Variants of a minibinder against an S4 domain protein

The target is an S4 domain protein from Clostridia: MEKVYIHTEYIELDSLLKWANIAMTGGQAKQMIKSGMVLVNGVVETRRKKKIYPGDRVEIAGGPVLIVEAEER

The starting minibinder, which serves as the first template, is: VNAKRPNYQSPYWQTLNLLAMKHASKFLKQGKKDYVVLLARAAHAFMQYPDVDEQLEITLKENPGLSPDMIEALKEIAERAKEVKKEQ

A model of the two together, with the target as the first chain:
Amino acid sequence: MEKVYIHTEYIELDSLLKWANIAMTGGQAKQMIKSGMVLVNGVVETRRKKKIYPGDRVEIAGGPVLIVEAEER
Amino acid sequence: VNAKRPNYQSPYWQTLNLLAMKHASKFLKQGKKDYVVLLARAAHAFMQYPDVDEQLEITLKENPGLSPDMIEALKEIAERAKEVKKEQ
Repeated sequence: MEKVYIHTEYIELDSLLKWANIAMTGGQAKQMIKSGMVLVNGVVETRRKKKIYPGDRVEIAGGPVLIVEAEER
Repeated sequence: VNAKRPNYQSPYWQTLNLLAMKHASKFLKQGKKDYVVLLARAAHAFMQYPDVDEQLEITLKENPGLSPDMIEALKEIAERAKEVKKEQ
């Protein structure tokens, strides 16, 4: 389990994978998401632009479990 | 801290990703979302815990009645995870 802190209201799922260094390119992030490798709050998510808010749990097959948190000052 | 993250861009991690994508997309197309969820969580456990074979055994015991295709997929991913961990 790995915490990922964001400074914004939300982060798009493909951007999250890139920011967390799970995917290096938008194309890689897209392939991972569209193939069903990514779960958001226990549900398969195939929308690459899904908004991920603080409190959301993102699970990657063979990779980490990310807990998204709001960055406090 | 993210200092000890696996190199998710290594050739070995990439081959695990491709294998997981193959099986996940197959089950997703079949409408078997419960299999996709289990596959993702099992693959994570294989990478997280040191004894991959033990994690595979637990997964199969906790999930009786999986199709032969799903059992084979879990076994393939477990073997690939052991290869990835050996190279990481």

All structures and outcomes here come from computation, and none has been measured in an experiment.

Q: Describe the change in predicted affinity resulting from the binder mutations Y8E/V37L.

A: Predicted affinity falls. In the template, loop residue Tyr8 rests against the target's Ile22 and Pro64, and Val37 in helix 2 meets the target's Leu39. The variant cannot be placed reliably. A charged glutamate may suit that nonpolar patch poorly, but either mutation could be responsible.

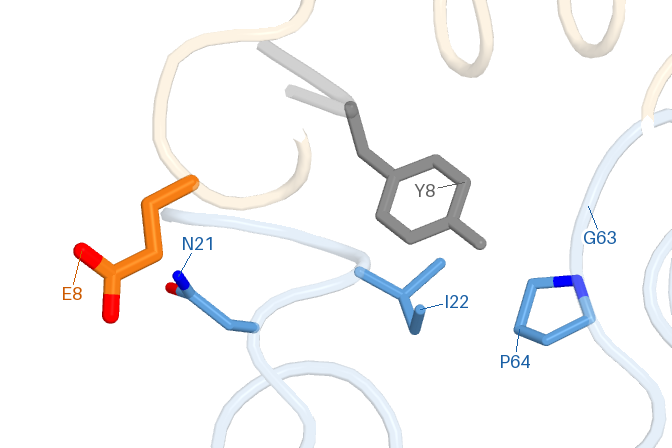
Y8E overlaid on the template near target Ile22 and Pro64, with the old side chain gray, the new one orange and target residues blue. The close-ups each come from a single predicted structure, whose polar contacts are dashed; a bond that most other predictions lack is treated as absent in the text.

Q: What would you expect W13N to do to the strength of binding, if anything?

A: It is predicted to weaken it. The binder's Trp13, in helix 1, lies against target Gly62. Glycine leaves its backbone open to a broad, flat ring, and asparagine probably covers less of it, though the variant's position is uncertain.

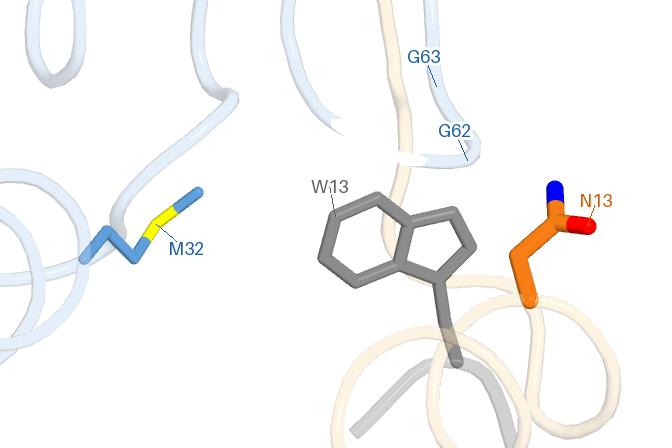
W13N with target Met32, Gly62 and Gly63.

Q: Describe how the Y8V/V37M variant binds the target compared with the template.

A: It is predicted to bind more weakly, with no clear binding arrangement. Valine may fall short of target Ile22 and Pro64, which the binder's Tyr8 reaches, or methionine may fit poorly against target Leu39. The trial cannot separate these effects.

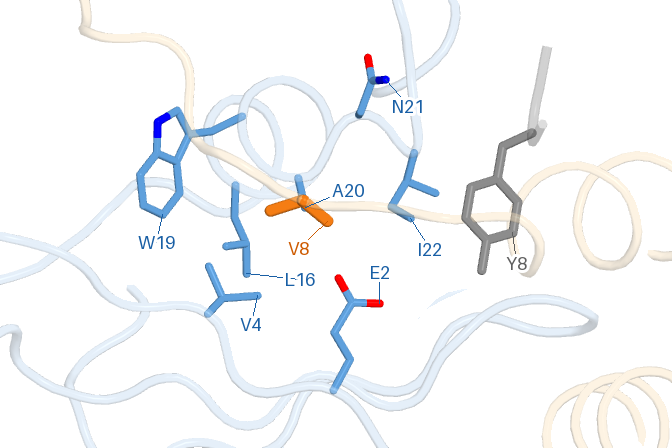
Y8V overlaid on the template near target Ala20, Asn21 and Ile22.

Q: If the template acquired L28K/Q48H, in which direction would binding move?

A: Downward, by prediction. The binder's Leu28, in helix 1, only grazes the target around Lys34, Ser35 and Val44, and its Gln48, in helix 2, has no lasting partner. These sparse contacts do not explain the loss, and the new ones are unresolved.

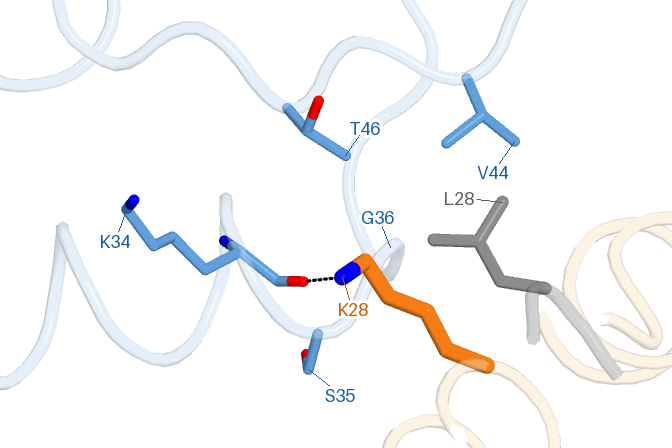
L28K with target Lys34, Ser35, Gly36, Val44 and Thr46.

Q: Does R5M improve binding, or is it a liability?

A: Neither; it is predicted to be about neutral and is not kept. Arg5, in the binder's loop, forms a salt bridge with target Glu2 and a hydrogen bond to the backbone of target Ala20. Methionine loses both but still lies against Glu2, while binder Tyr8 gains contact with target Gly63. The polar bonds may add little, or the new packing may offset their loss.

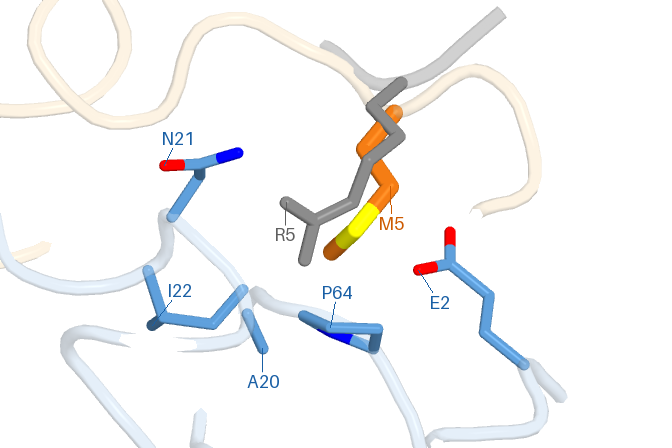
R5M with target Glu2, Ala20 and Asn21.

Q: Describe the change in predicted affinity resulting from M21D/A43W.

A: Predicted affinity falls, and no dependable complex emerges. The binder's Met21, in helix 1, nestles against target Gln31, Ser35 and Met37, while its Ala43, in helix 2, brushes target Ala61 and Gly62. Aspartate could bury a charge and tryptophan could crowd the target's loop, but neither is tested alone.

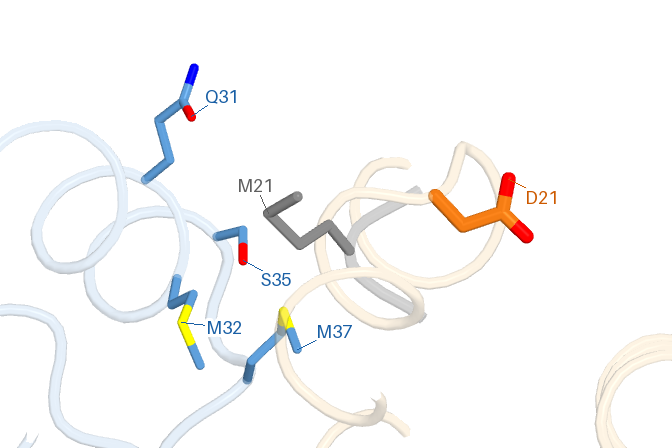
M21D overlaid on the template near target Gln31, Met32, Ser35 and Met37.

Q: What effect, if any, would you expect N17Y/V37M to have on binding strength?

A: Weaker binding is predicted. The binder's Asn17, in helix 1, touches target Met37, and its Val37 sits against target Leu39. Where the replacements settle is unclear. V37M has now appeared in two weaker pairs, which casts suspicion on it without clearing the rigid tyrosine ring.

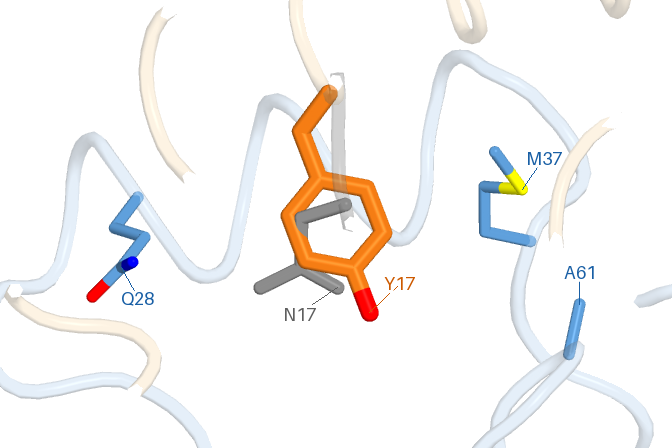
N17Y with target Gln28, Met37 and Ala61.

Q: Describe how the Y8S/L28V variant binds compared with the template.

A: Modelled binding is weaker, and the variant's placement is doubtful. Both side chains shrink. Serine plausibly gives up the tyrosine's packing against target Ile22 and Pro64, although the light contacts of binder Leu28 may also matter.

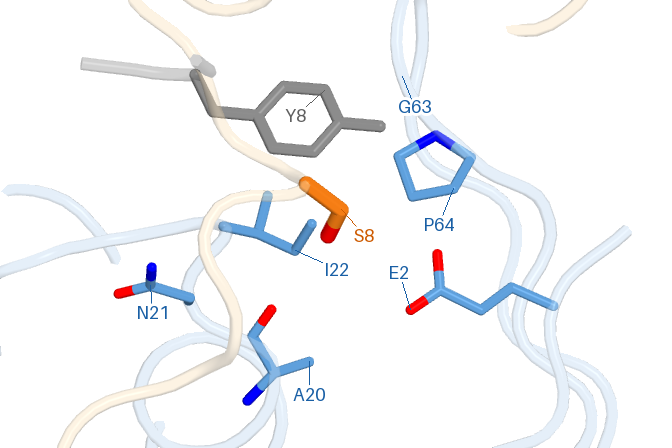
Y8S overlaid on the template near target Ile22, Gly63 and Pro64.

Q: Supposing the template acquires Q48I, which way would binding move?

A: Downward, according to the prediction, so the starting design remains the template. Binder Gln48 makes no consistent contact with the target, and the isoleucine variant gives no trustworthy structure. The contacts leave this result unexplained.

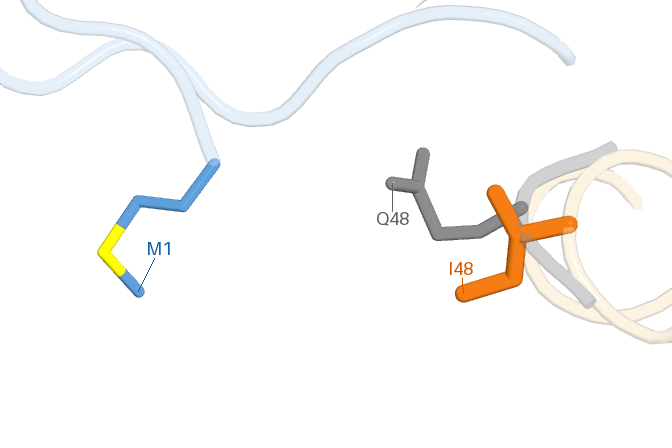
Q48I with target Met1.

Q: Does N17R improve binding, or is it a liability?

A: It greatly improves predicted binding, and the variant becomes the template. Where asparagine touches only target Met37, arginine extends across target Gln28, Met32 and Met37. The binder's Gln9 also gains a hydrogen bond to the backbone of target Asn21. Arginine's long, flexible stem probably suits the methionines while letting its charged tip stay near water.

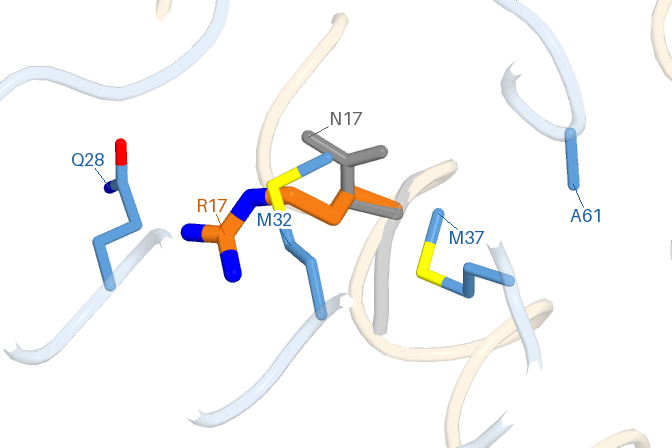
N17R with target Gln28, Met32, Met37 and Ala61.

Q: Describe the change in predicted affinity resulting from Q14N/R41Y.

A: Predicted affinity falls sharply. The binder's Gln14, in helix 1, only skims target Gln28, but its Arg41, in helix 2, forms a salt bridge with target Glu59. Tyrosine cannot supply that charge, a plausible cause, though the mutations are not separated and the variant's contacts are uncertain.

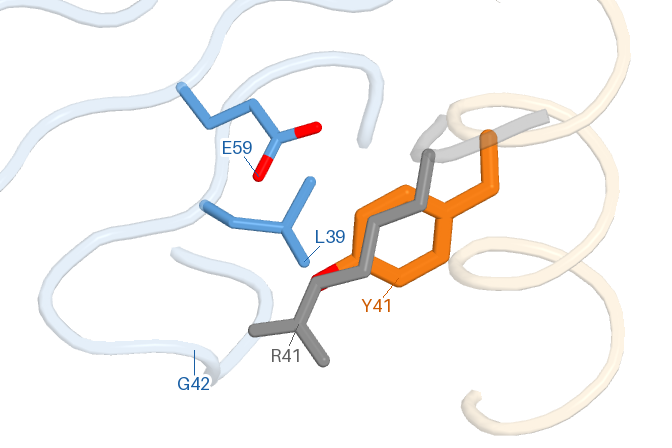
R41Y with target Leu39, Gly42 and Glu59.

Q: What would you expect A3F/Y8L to do to the strength of binding?

A: It is predicted to strengthen it, and both mutations join the template. At binder position 8, tyrosine lies against target Ile22, Gly63 and Pro64, whereas leucine meets Asn21, Ile22 and Met24. Loop position 3 has no steady partner as alanine or phenylalanine in this trial. Binder Arg5 gains a hydrogen bond to the backbone of target Asn21, and binder Ala24 reaches target Gly36. Leucine seems well matched to its largely nonpolar neighbours, but the credit belongs to the pair.

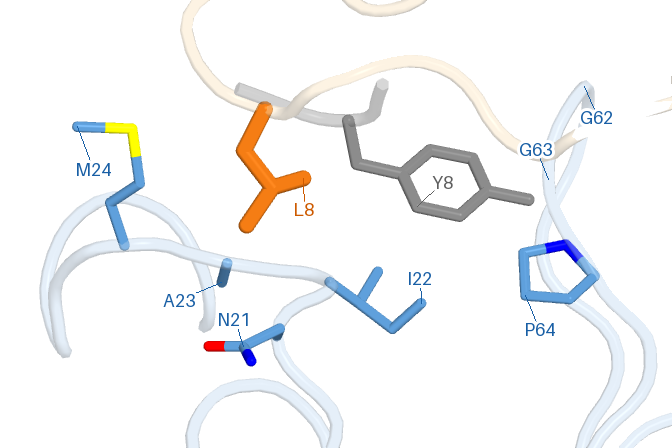
Y8L with target Asn21, Ile22, Met24 and Pro64.

Q: Describe how the A40D variant binds compared with the template.

A: It is predicted to bind far more weakly and has no convincing fit. The binder's Ala40, in helix 2, sits against target Leu39 and Ala61. Aspartate probably pays heavily for shedding water in this nonpolar spot, and nearby target Glu59 may repel it.

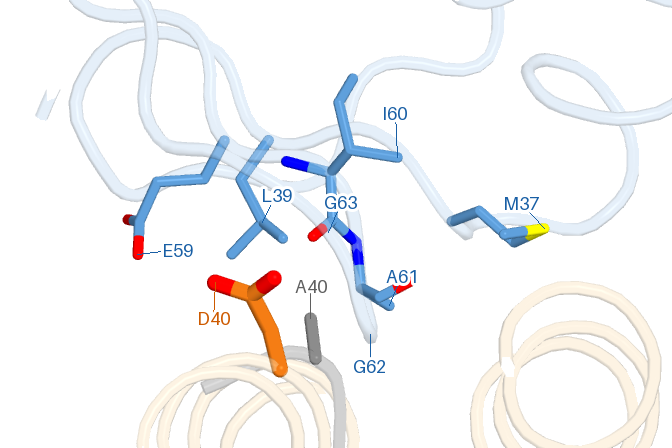
A40D with target Met37, Leu39, Glu59 and Ala61.

Q: If the template took on L8N/H44W, in which direction would binding move?

A: Steeply downward, by prediction. Binder Leu8 covers target Asn21, Ile22 and Met24. Binder His44, in helix 2, hydrogen-bonds to the backbone of target Gly63 and leans on Pro64 and Val65. The variant's geometry is unresolved, so lost nonpolar packing, an oversized ring or both could be at fault.

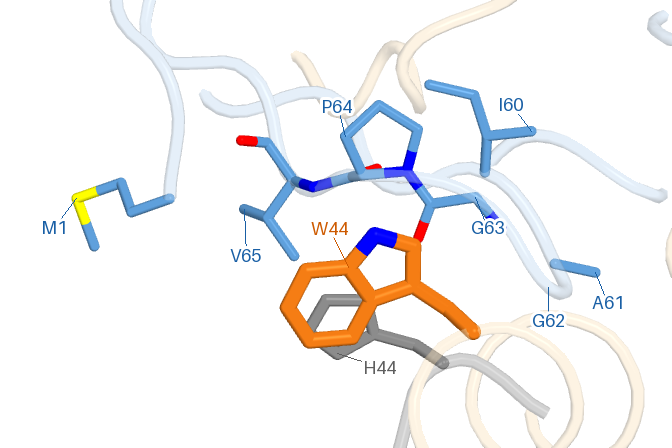
H44W overlaid on the template near target Gly63, Pro64 and Val65.

Q: Does L28D/K33W improve binding, or is it a liability?

A: It is predicted to be a severe liability. The binder's Leu28 and its helix 2 residue Lys33 make only glancing contacts, both reaching target Val44. With no reliable structure for the variant, those contacts cannot account for so large a drop.

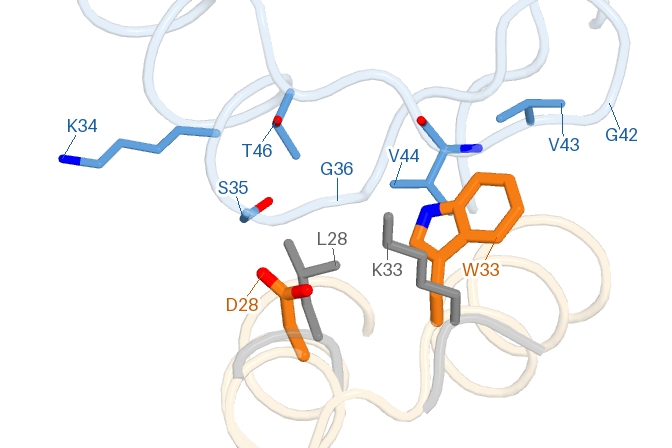
L28D/K33W overlaid on the template near target Lys34, Gly36 and Val44.

Q: Describe the change in predicted affinity resulting from A40V.

A: Predicted affinity rises, and the mutation is kept. Valine retains alanine's contacts with target Leu39 and Ala61 and adds Met37, Glu59 and Ile60. Binder Ala24 shifts from target Gly36 to Met37. Set beside A40D, this suggests a hollow with room for a little more bulk, provided it is nonpolar.

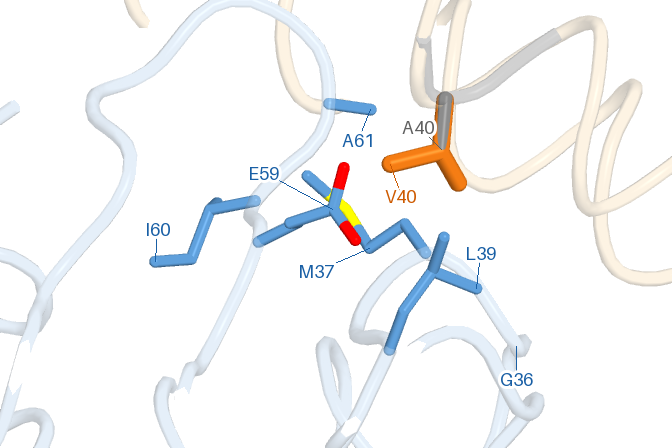
A40V with target Met37, Leu39, Glu59, Ile60 and Ala61.

The best design of the series carries A3F/Y8L/N17R/A40V and is predicted to bind far better than the start: VNFKRPNLQSPYWQTLRLLAMKHASKFLKQGKKDYVVLLVRAAHAFMQYPDVDEQLEITLKENPGLSPDMIEALKEIAERAKEVKKEQ

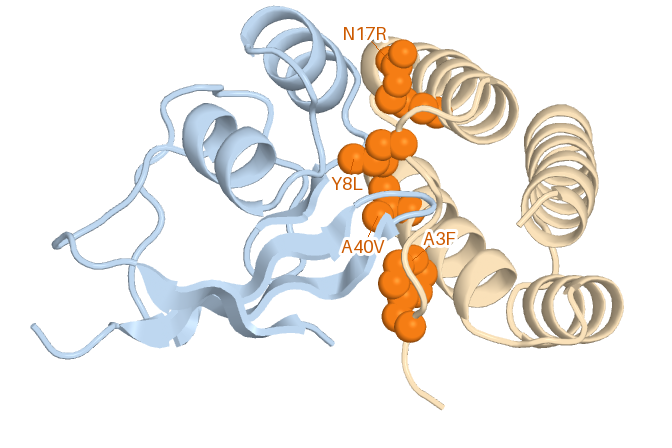
The whole final complex, with the target pale blue, the binder pale orange and side chains that differ from the start as orange spheres.

The predictions most clearly favor two features of the binder: a long arginine at position 17, reaching target Gln28, Met32 and Met37, and a compact, nonpolar valine at position 40, among target Met37, Leu39 and Ala61. They also favor the binder's nonpolar Phe3 and Leu8 as a pair. In the confidently modelled final complex, Phe3 reaches target Gly63 and Pro64, while Leu8 meets target Asn21 and Ile22.

They favor keeping the broad ring of binder Trp13 over target Gly62. Paired mutations give less direct support for the binder's flexible Met21 near target Met37, its small Val37 against target Leu39, its positive Arg41 opposite target Glu59, and its hydrogen-bonding His44 beside target Gly63. The salt bridge from binder Arg5 appears dispensable in the starting design.

The predictions argue against aspartate at binder position 40 and, more tentatively, against acidic or small polar residues at position 8 and aspartate at 21. They also counsel care at binder positions 28, 33 and 48, where contact is faint or absent yet every variant tried is predicted to bind more weakly.